# Redesigning a minibinder for a bacterial mechanosensitive channel

The target is the bacterial miniconductance mechanosensitive channel.

Target sequence: MTDTFKNWRGMSNSGCRRMKRSLFIDQSSVHFMSDEEQQKLKDFLLLDQYLNAKNSEIEEFNKHLSNQSRYNKRRLTNIGTFRAYVEFYLRQHKGIAQNQTIIVRQLQPTSQGLPLEIYAFTNTIAWVSYEAIQSDIFDHLIAILPEFGLRVYQAPSGHDLQRLTAEIHPS

Starting binder sequence: MTPKEQMDELNKIQEVPLLKMMALMKKLIAMGLAAAKDPEKRKEYEAFKKEYDVKDKEFDAFAAVIFARREELYELMQ

Computed backbone of the complex, before any changes:
């Protein structure tokens, strides 16, 4: 075990490339999940175990609350569930070194949205494979956001602002 | 062949199987999402998932052999 841990660190330096990149989430799309939304995500089969375990934790926590504390009930959020999905996706992804650090963390909100940072290592130093792995991951994560009711942050463009100005002041 | 040349060869050998598994995982997820929207597609998804799980285990066994050989070559290069 100890020797395996040392080799894990050495392999990181010689056979892997670091991937550190954030996905910026529109904070207005963050919400508590309905039962319907949860059921849909269980049908992914990648999240069934997570959602079942998390709901059990929430039920246990809520058992100890009085009726006066119902506003303090813990509930599942779509961003927390998406974060768990990203970690699960990375841990199943064959292009990601499973013996290296994998971190999916929510950073402080900014004027550019809510950053979800992905820090992991690819299994290869080959340029083509590294780009394919990174593109595969981020294209998927962007495309699947709507299934969690989330949106990528998108600042109003200059074009959008010009349209709004024209509608209010059509001169 | 030098240990470095052997390492480069191992990277080549695993590249195509790796890209294939990435495509299969993407297909599995897409089929799961489709099955969530259309109950008639769930049987097809479950059949593909069974096939995927077999290929997933086969790839892990292949990758373990590659990993063990890379560990040997890495030590020789130190």
């Amino acid at each position: 075990m100890t020797d395996t841990f040392k080799n894990w660190r050495g392999m990181s330096n010689s056979g892997c490339r670091r991937m550190k990149r954030s996905l910026f989430i529109d904070q207005s799309s963050v919400h508590f999940m309905s039962d319907e939304e949860q059921q849909k995500l269980k049908d992914f089969l990648l999240l069934d175990q997570y959602l079942n375990a998390k709901n059990s934790e929430i039920e246990e926590f809520n058992k100890h609350l009085s009726n006066q504390s119902r506003y303090n009930k813990r509930r599942l959020t779509n961003i927390g569930t998406f974060r768990a999905y990203v970690e699960f996706y990375l841990r199943q992804h064959k292009g990601i070194a499973q013996n290296q650090t994998i971190i999916v963390r929510q950073l402080q909100p900014t004027s550019q949205g809510l950053p979800l940072e992905i820090y992991a290592f690819t299994n290869t130093i080959a340029w083509v494979s590294y780009e394919a792995i990174q593109s595969d991951i981020f294209d998927h994560l962007i495309a699947i956001l709507p299934e969690f009711g989330l949106r990528v942050y998108q600042a109003p463009s200059g074009h959008d602002l010009q349209r709004l100005t024209a509608e209010i002041h059509p001169s | 062949m030098t240990p470095k040349e052997q390492m480069d060869e191992l990277n080549k050998i695993q590249e195509v199987p790796l890209l294939k598994m990435m495509a299969l995982m993407k297909k599995l997820i897409a089929m799961g999402l489709a099955a969530a929207k259309d109950p008639e597609k769930r049987k097809e998804y479950e059949a593909f998932k069974k096939e995927y799980d077999v290929k997933d285990k086969e790839f892990d066994a292949f990758a373990a052999v590659i990993f063990a050989r890379r560990e040997e070559l890495y030590e020789l290069m130190q």

All structures and binding outcomes described here are computational predictions rather than experimental observations.

## 1. Met25→Glu/Phe59→Ile

Predicted binding by the Met25→Glu/Phe59→Ile variant falls far behind that of the starting binder, which remains the parent sequence. Binder Met25 originally rests against target Tyr89 and Gln92, and binder Phe59 against target Lys94. The variant has no reliably modelled complex. Burying a charge at position 25 is probably costly, although losing the aromatic ring may also matter.

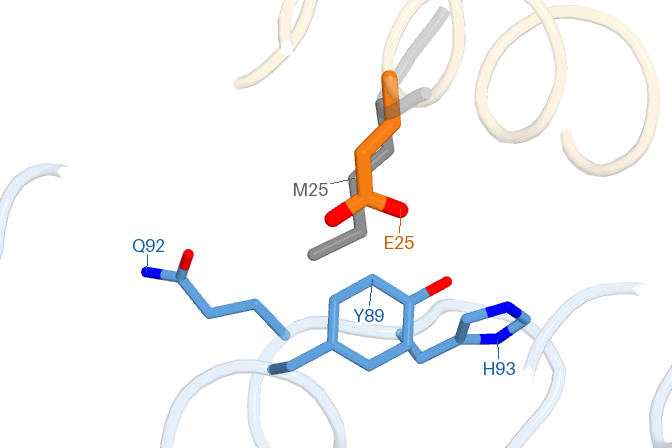
Met25→Glu beside target Tyr89, Gln92 and His93, with the old side chain gray, the new one orange and target residues blue. Only one of the repeated predictions is pictured each time, with dashes for its possible hydrogen bonds; some don't hold up in repeat predictions, and the text doesn't count them.

## 2. Asn11→Asp/Lys26→Arg

If the binder acquires Asn11→Asp/Lys26→Arg, the complex is expected to be more stable. Binder position 11 makes no persistent contact in either form. Arg26 keeps the lysine's salt bridge to target Asp136 and also packs against that residue, suggesting a benefit from its broad guanidinium group. Both changes enter the parent sequence.

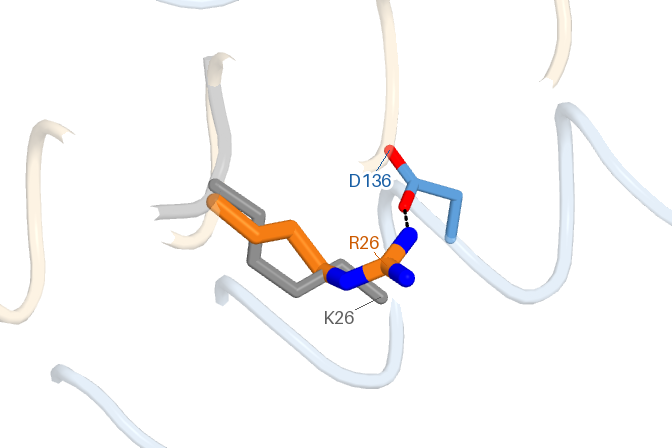
Lys26→Arg beside target Asp136.

## 3. Asp56→Ser/Tyr74→Trp

Asp56→Ser/Tyr74→Trp raises predicted affinity. The binder shifts position, and its residue 56 trades a salt bridge with target Lys94 for a hydrogen bond. Whereas Tyr74 only grazes target Gly10, Trp74 lies against target Asn13 and Ser14, so the larger ring may cover this loop better. Both changes are kept.

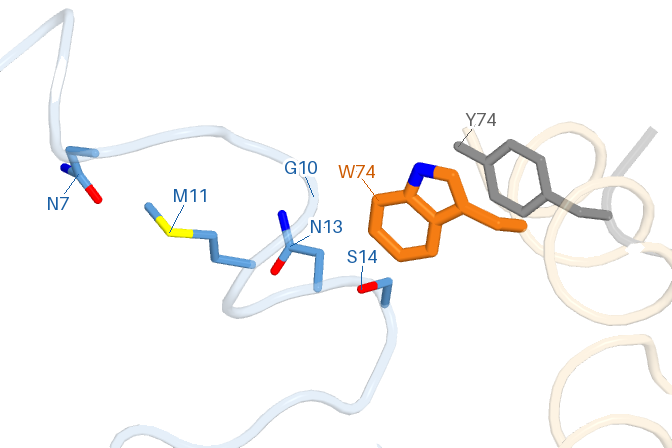
Tyr74→Trp near target Gly10, Asn13 and Ser14.

## 4. Glu15→Gln/Met22→His

Much weaker binding is computed for Glu15→Gln/Met22→His, and the pair is discarded. In the parent sequence, Glu15 only brushes target Val128, while Met22 nestles among target His93, Ile133 and Asp136. The variant cannot be placed with confidence. A rigid, polar imidazole may be a poor substitute for flexible methionine.

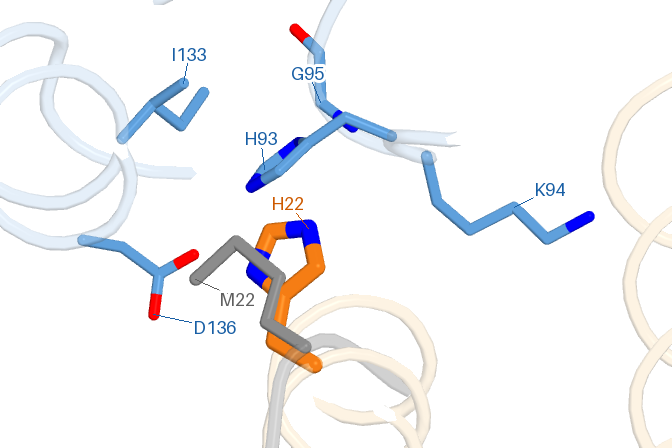
Met22→His, overlaid on the parent pose, with target His93, Ile133 and Asp136.

## 5. Asp8→Leu/Gly32→Ser

The Asp8→Leu/Gly32→Ser variant surpasses the parent sequence in predicted binding and replaces it. Unlike the unengaged aspartate, Leu8 meets target Ile125 and Ala126, a natural nonpolar match. Ser32 hydrogen-bonds to the backbone of target Phe44, a residue that glycine scarcely reaches. Elsewhere, binder Met7 gains contact with target Gly15 and Ile125, and binder Asp11 bonds to the latter's backbone.

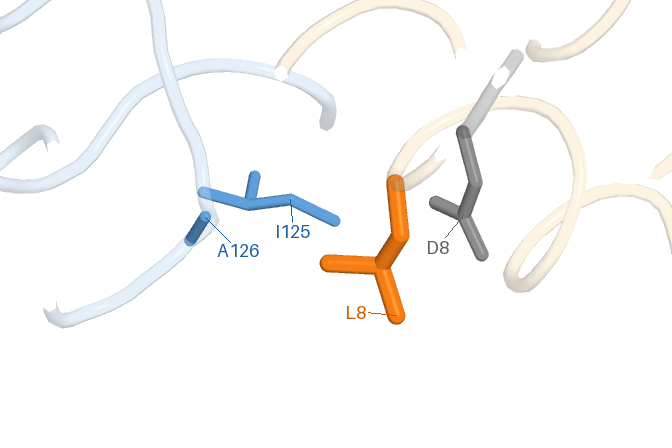
Asp8→Leu beside target Ile125 and Ala126.

## 6. Glu15→Gln/Ser32→Gly

With Glu15→Gln/Ser32→Gly, the complex is predicted to be far less stable, so neither change is kept. Either residue at binder position 15 only skims target Val128 and Ser129. Gly32 loses the hydrogen bond to target Phe44, and binder Met7 leaves target Gly15. The missing hydroxyl is a plausible cause, but the lost charge may contribute.

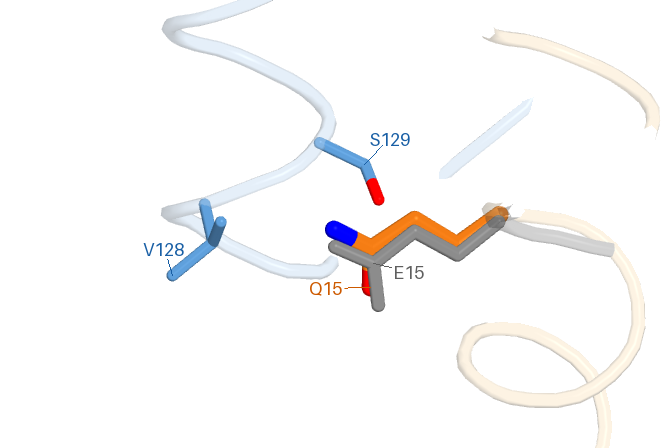
Glu15→Gln beside target Val128 and Ser129.

## 7. Met22→Tyr/Ala36→Arg

Met22→Tyr/Ala36→Arg severely compromises predicted affinity, and the parent sequence stands. No dependable binding arrangement emerges. Tyrosine may crowd methionine's site between target His93, Ile133 and Asp136. Arginine, despite its complementary charge, may not fit where binder Ala36 meets target Asp43.

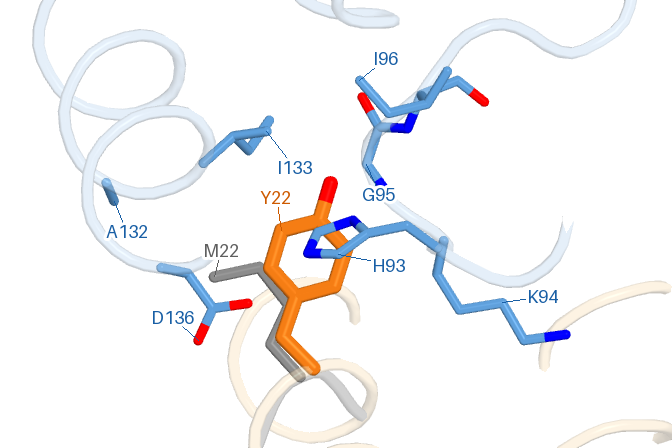
Met22→Tyr, overlaid on the parent pose, with target His93, Ile133 and Asp136.

## 8. Met21→Glu/Arg70→Leu

The calculation gives weaker binding for Met21→Glu/Arg70→Leu, which is set aside. Glu21 lies against target Lys94 as methionine does, without forming a salt bridge. Leu70 cannot reproduce arginine's hydrogen bond to the backbone of target Asn123. Binder Asp11 and Phe67 gain contacts while binder Met7, Leu8 and Trp74 lose some, so the cost may be widely spread.

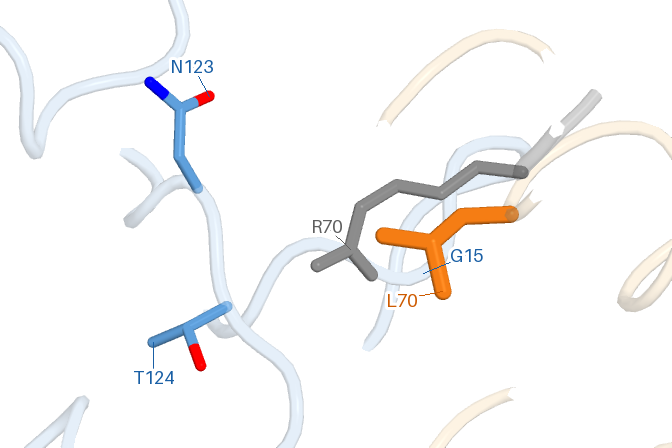
Arg70→Leu near target Gly15, Asn123 and Thr124.

## 9. Ile29→Asn/Phe59→Asp

Modelled binding by the Ile29→Asn/Phe59→Asp variant trails far behind the parent sequence, which is retained. Ile29 contacts target Tyr89 and His140, but asparagine keeps only the histidine. Asp59 largely loses phenylalanine's packing against target Lys94, although the backbone of binder Ser56 gains a hydrogen bond to that lysine. Short polar groups seem poor replacements for nonpolar surface here.

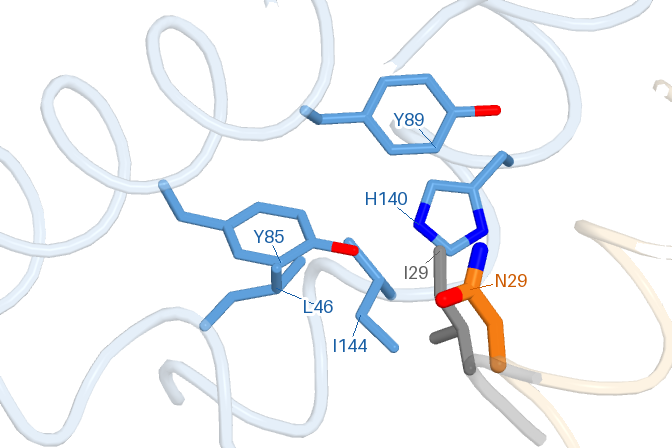
Ile29→Asn near target Tyr85, Tyr89 and His140.

## 10. Asp11→Lys/Arg70→Ala

A binder carrying Asp11→Lys/Arg70→Ala is expected to form a much less stable complex, and the changes are dropped. In the parent sequence, Asp11 hydrogen-bonds to the target backbone at Ile125 and Ala126, as binder Arg70 does at target Asn123. The variant's placement is uncertain. Lysine's side chain cannot accept hydrogen bonds and alanine's cannot donate them, so either change could release this loop.

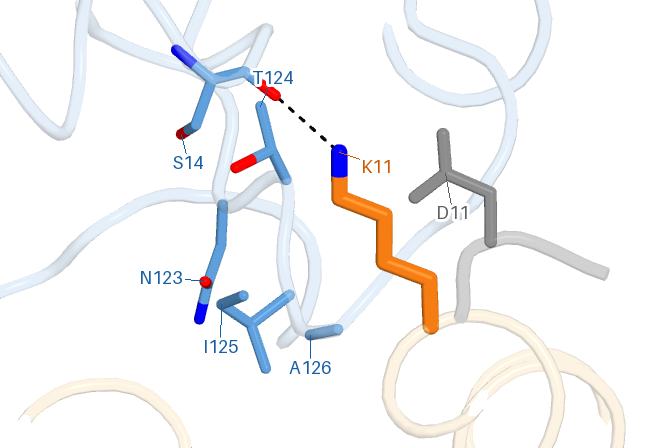
Asp11→Lys near target Thr124, Ile125 and Ala126.

## 11. Tyr45→Phe/Asp60→Lys

Tyr45→Phe/Asp60→Lys sharply lowers predicted affinity and is not adopted. In the parent sequence, Tyr45 touches target Leu45, and Asp60 forms a salt bridge with target Lys94. No convincing complex is found for the variant. Since phenylalanine preserves the ring, repulsion between the lysines is the likelier explanation.

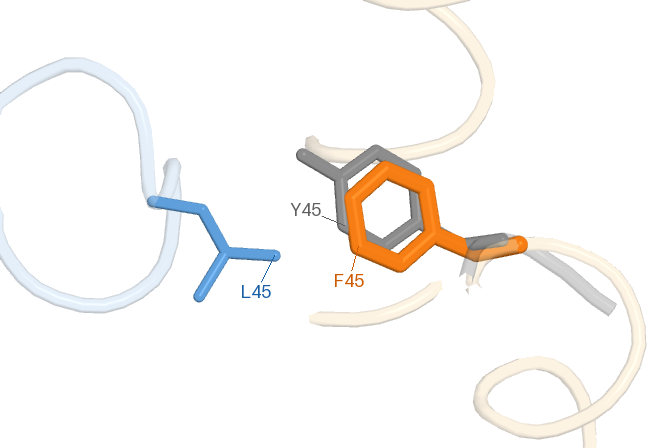
Tyr45→Phe, overlaid on the parent pose, with target Leu45.

## 12. Met22→Tyr/Ile29→Val

Far weaker binding is computed for Met22→Tyr/Ile29→Val, leaving the parent sequence unchanged. The binding geometry is unresolved. Tyrosine may again be too bulky beside target His93 and Ile133, while valine may fall short of isoleucine's reach toward target Tyr89 and His140.

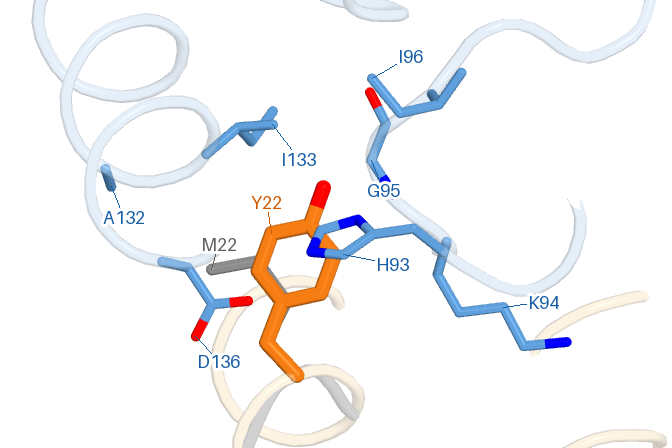
Met22→Tyr, superimposed on the parent pose, among target His93, Ile133 and Asp136.

## 13. Leu18→Ser/Met25→Val

The Leu18→Ser/Met25→Val variant lags far behind the parent sequence in predicted binding and is discarded. Binder Leu18 normally covers target Lys94, Gly95 and Ile133, and binder Met25 spans target Tyr89, Gln92 and His93. The variant has no well-defined placement. Shortening both side chains probably leaves gaps in the interface.

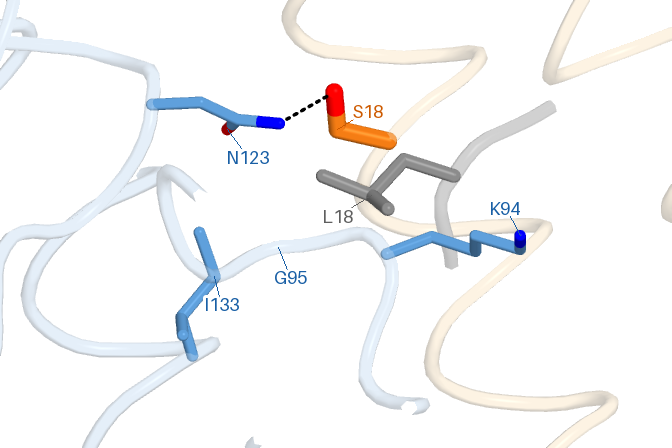
Leu18→Ser near target Lys94, Gly95 and Ile133.

## 14. Met22→Trp/Ile29→Thr

With Met22→Trp/Ile29→Thr, the complex is expected to be far less stable, and neither change is carried forward. No trustworthy structure results. Tryptophan may overfill the space by target His93 and Ile133, and threonine offers less nonpolar surface to target Tyr89 and His140.

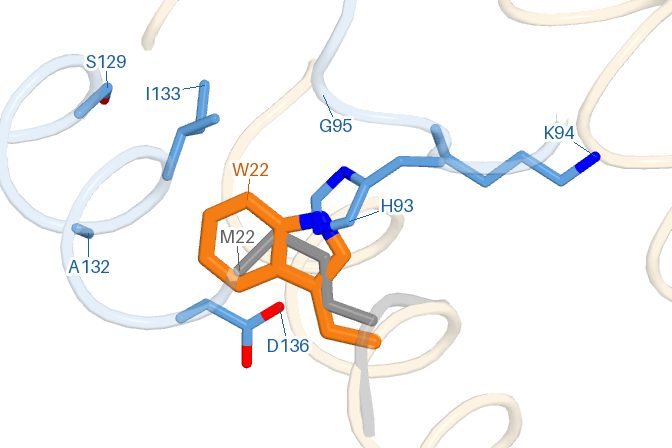
Met22→Trp among target His93, Ile133 and Asp136.

## 15. Ser32→Gly/Trp74→Tyr

Ser32→Gly/Trp74→Tyr greatly reduces predicted affinity, so the parent sequence stays. The changes remove the hydroxyl that bonds to target Phe44 and shrink the ring lying on target Asn13 and Ser14. These losses may weaken binding, but do not fully explain why the variant cannot be reliably positioned, since the starting binder has both glycine and tyrosine here.

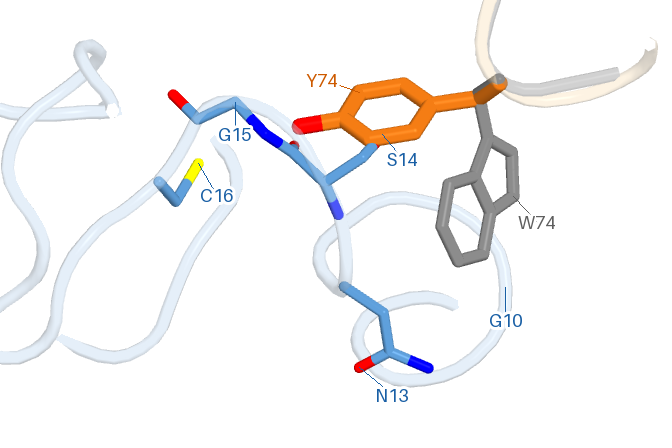
Trp74→Tyr, overlaid on the parent pose, with target Asn13, Ser14 and Gly15.

## 16. Gln14→Met/Leu19→Tyr

Tighter binding is computed for Gln14→Met/Leu19→Tyr, and both changes are kept. Met14 gives up glutamine's glancing contact with target Asn123 and Thr124. Tyr19 settles against target Ala132, which leucine hardly reaches, so its ring may add useful packing.

Elsewhere, binder Asp11 and Glu15 gain hydrogen bonds to target Thr124 and Ser129, respectively, and binder Phe67 meets target Asn123. Binder Met7 leaves target Gly15, and binder Arg70 now bonds to that glycine's backbone instead of target Asn123.

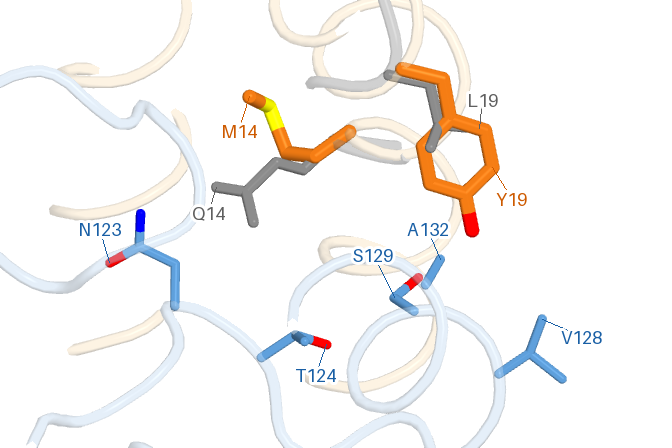
Gln14→Met/Leu19→Tyr near target Asn123, Thr124 and Ala132.

## What the target favors in a binder

Variant 16 is the best design overall, with predicted binding far better than that of the starting binder. It carries Asp8→Leu/Asn11→Asp/Gln14→Met/Leu19→Tyr/Lys26→Arg/Gly32→Ser/Asp56→Ser/Tyr74→Trp.

Final binder sequence: MTPKEQMLELDKIMEVPLYKMMALMRKLIAMSLAAAKDPEKRKEYEAFKKEYDVKSKEFDAFAAVIFARREELWELMQ

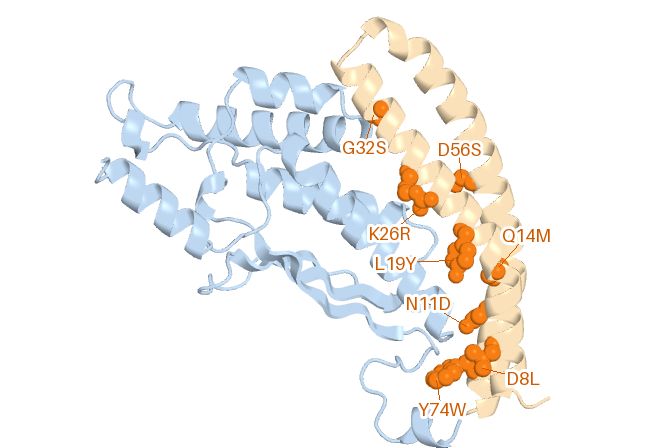
The final complex, with the target pale blue, the binder pale orange and side chains that differ from the start as orange spheres.

Because every variant pairs two changes, preferences at single positions are inferences. The predictions favor a nonpolar stripe along the binder's first helix, where Leu18, Met22, Met25 and Ile29 cover the target surface around Tyr89, His93, Ile133 and His140. Complementary charges border it: binder Arg26, Lys37 and Asp60 pair with target Asp136, Glu147 and Lys94, respectively. Binder Met21 and Phe59 also pack against that target lysine.

Around this core, the predictions favor added packing from leucine at binder position 8 and large aromatic rings at 19 and 74. They also favor side chains that hydrogen-bond to the target backbone, as binder Asp11, Ser32 and Arg70 do.

They disfavor variants with rings at binder position 22, shorter or more polar residues in the stripe, lysine in place of Asp11 or Asp60, or no hydrogen-bonding side chain at 32 or 70.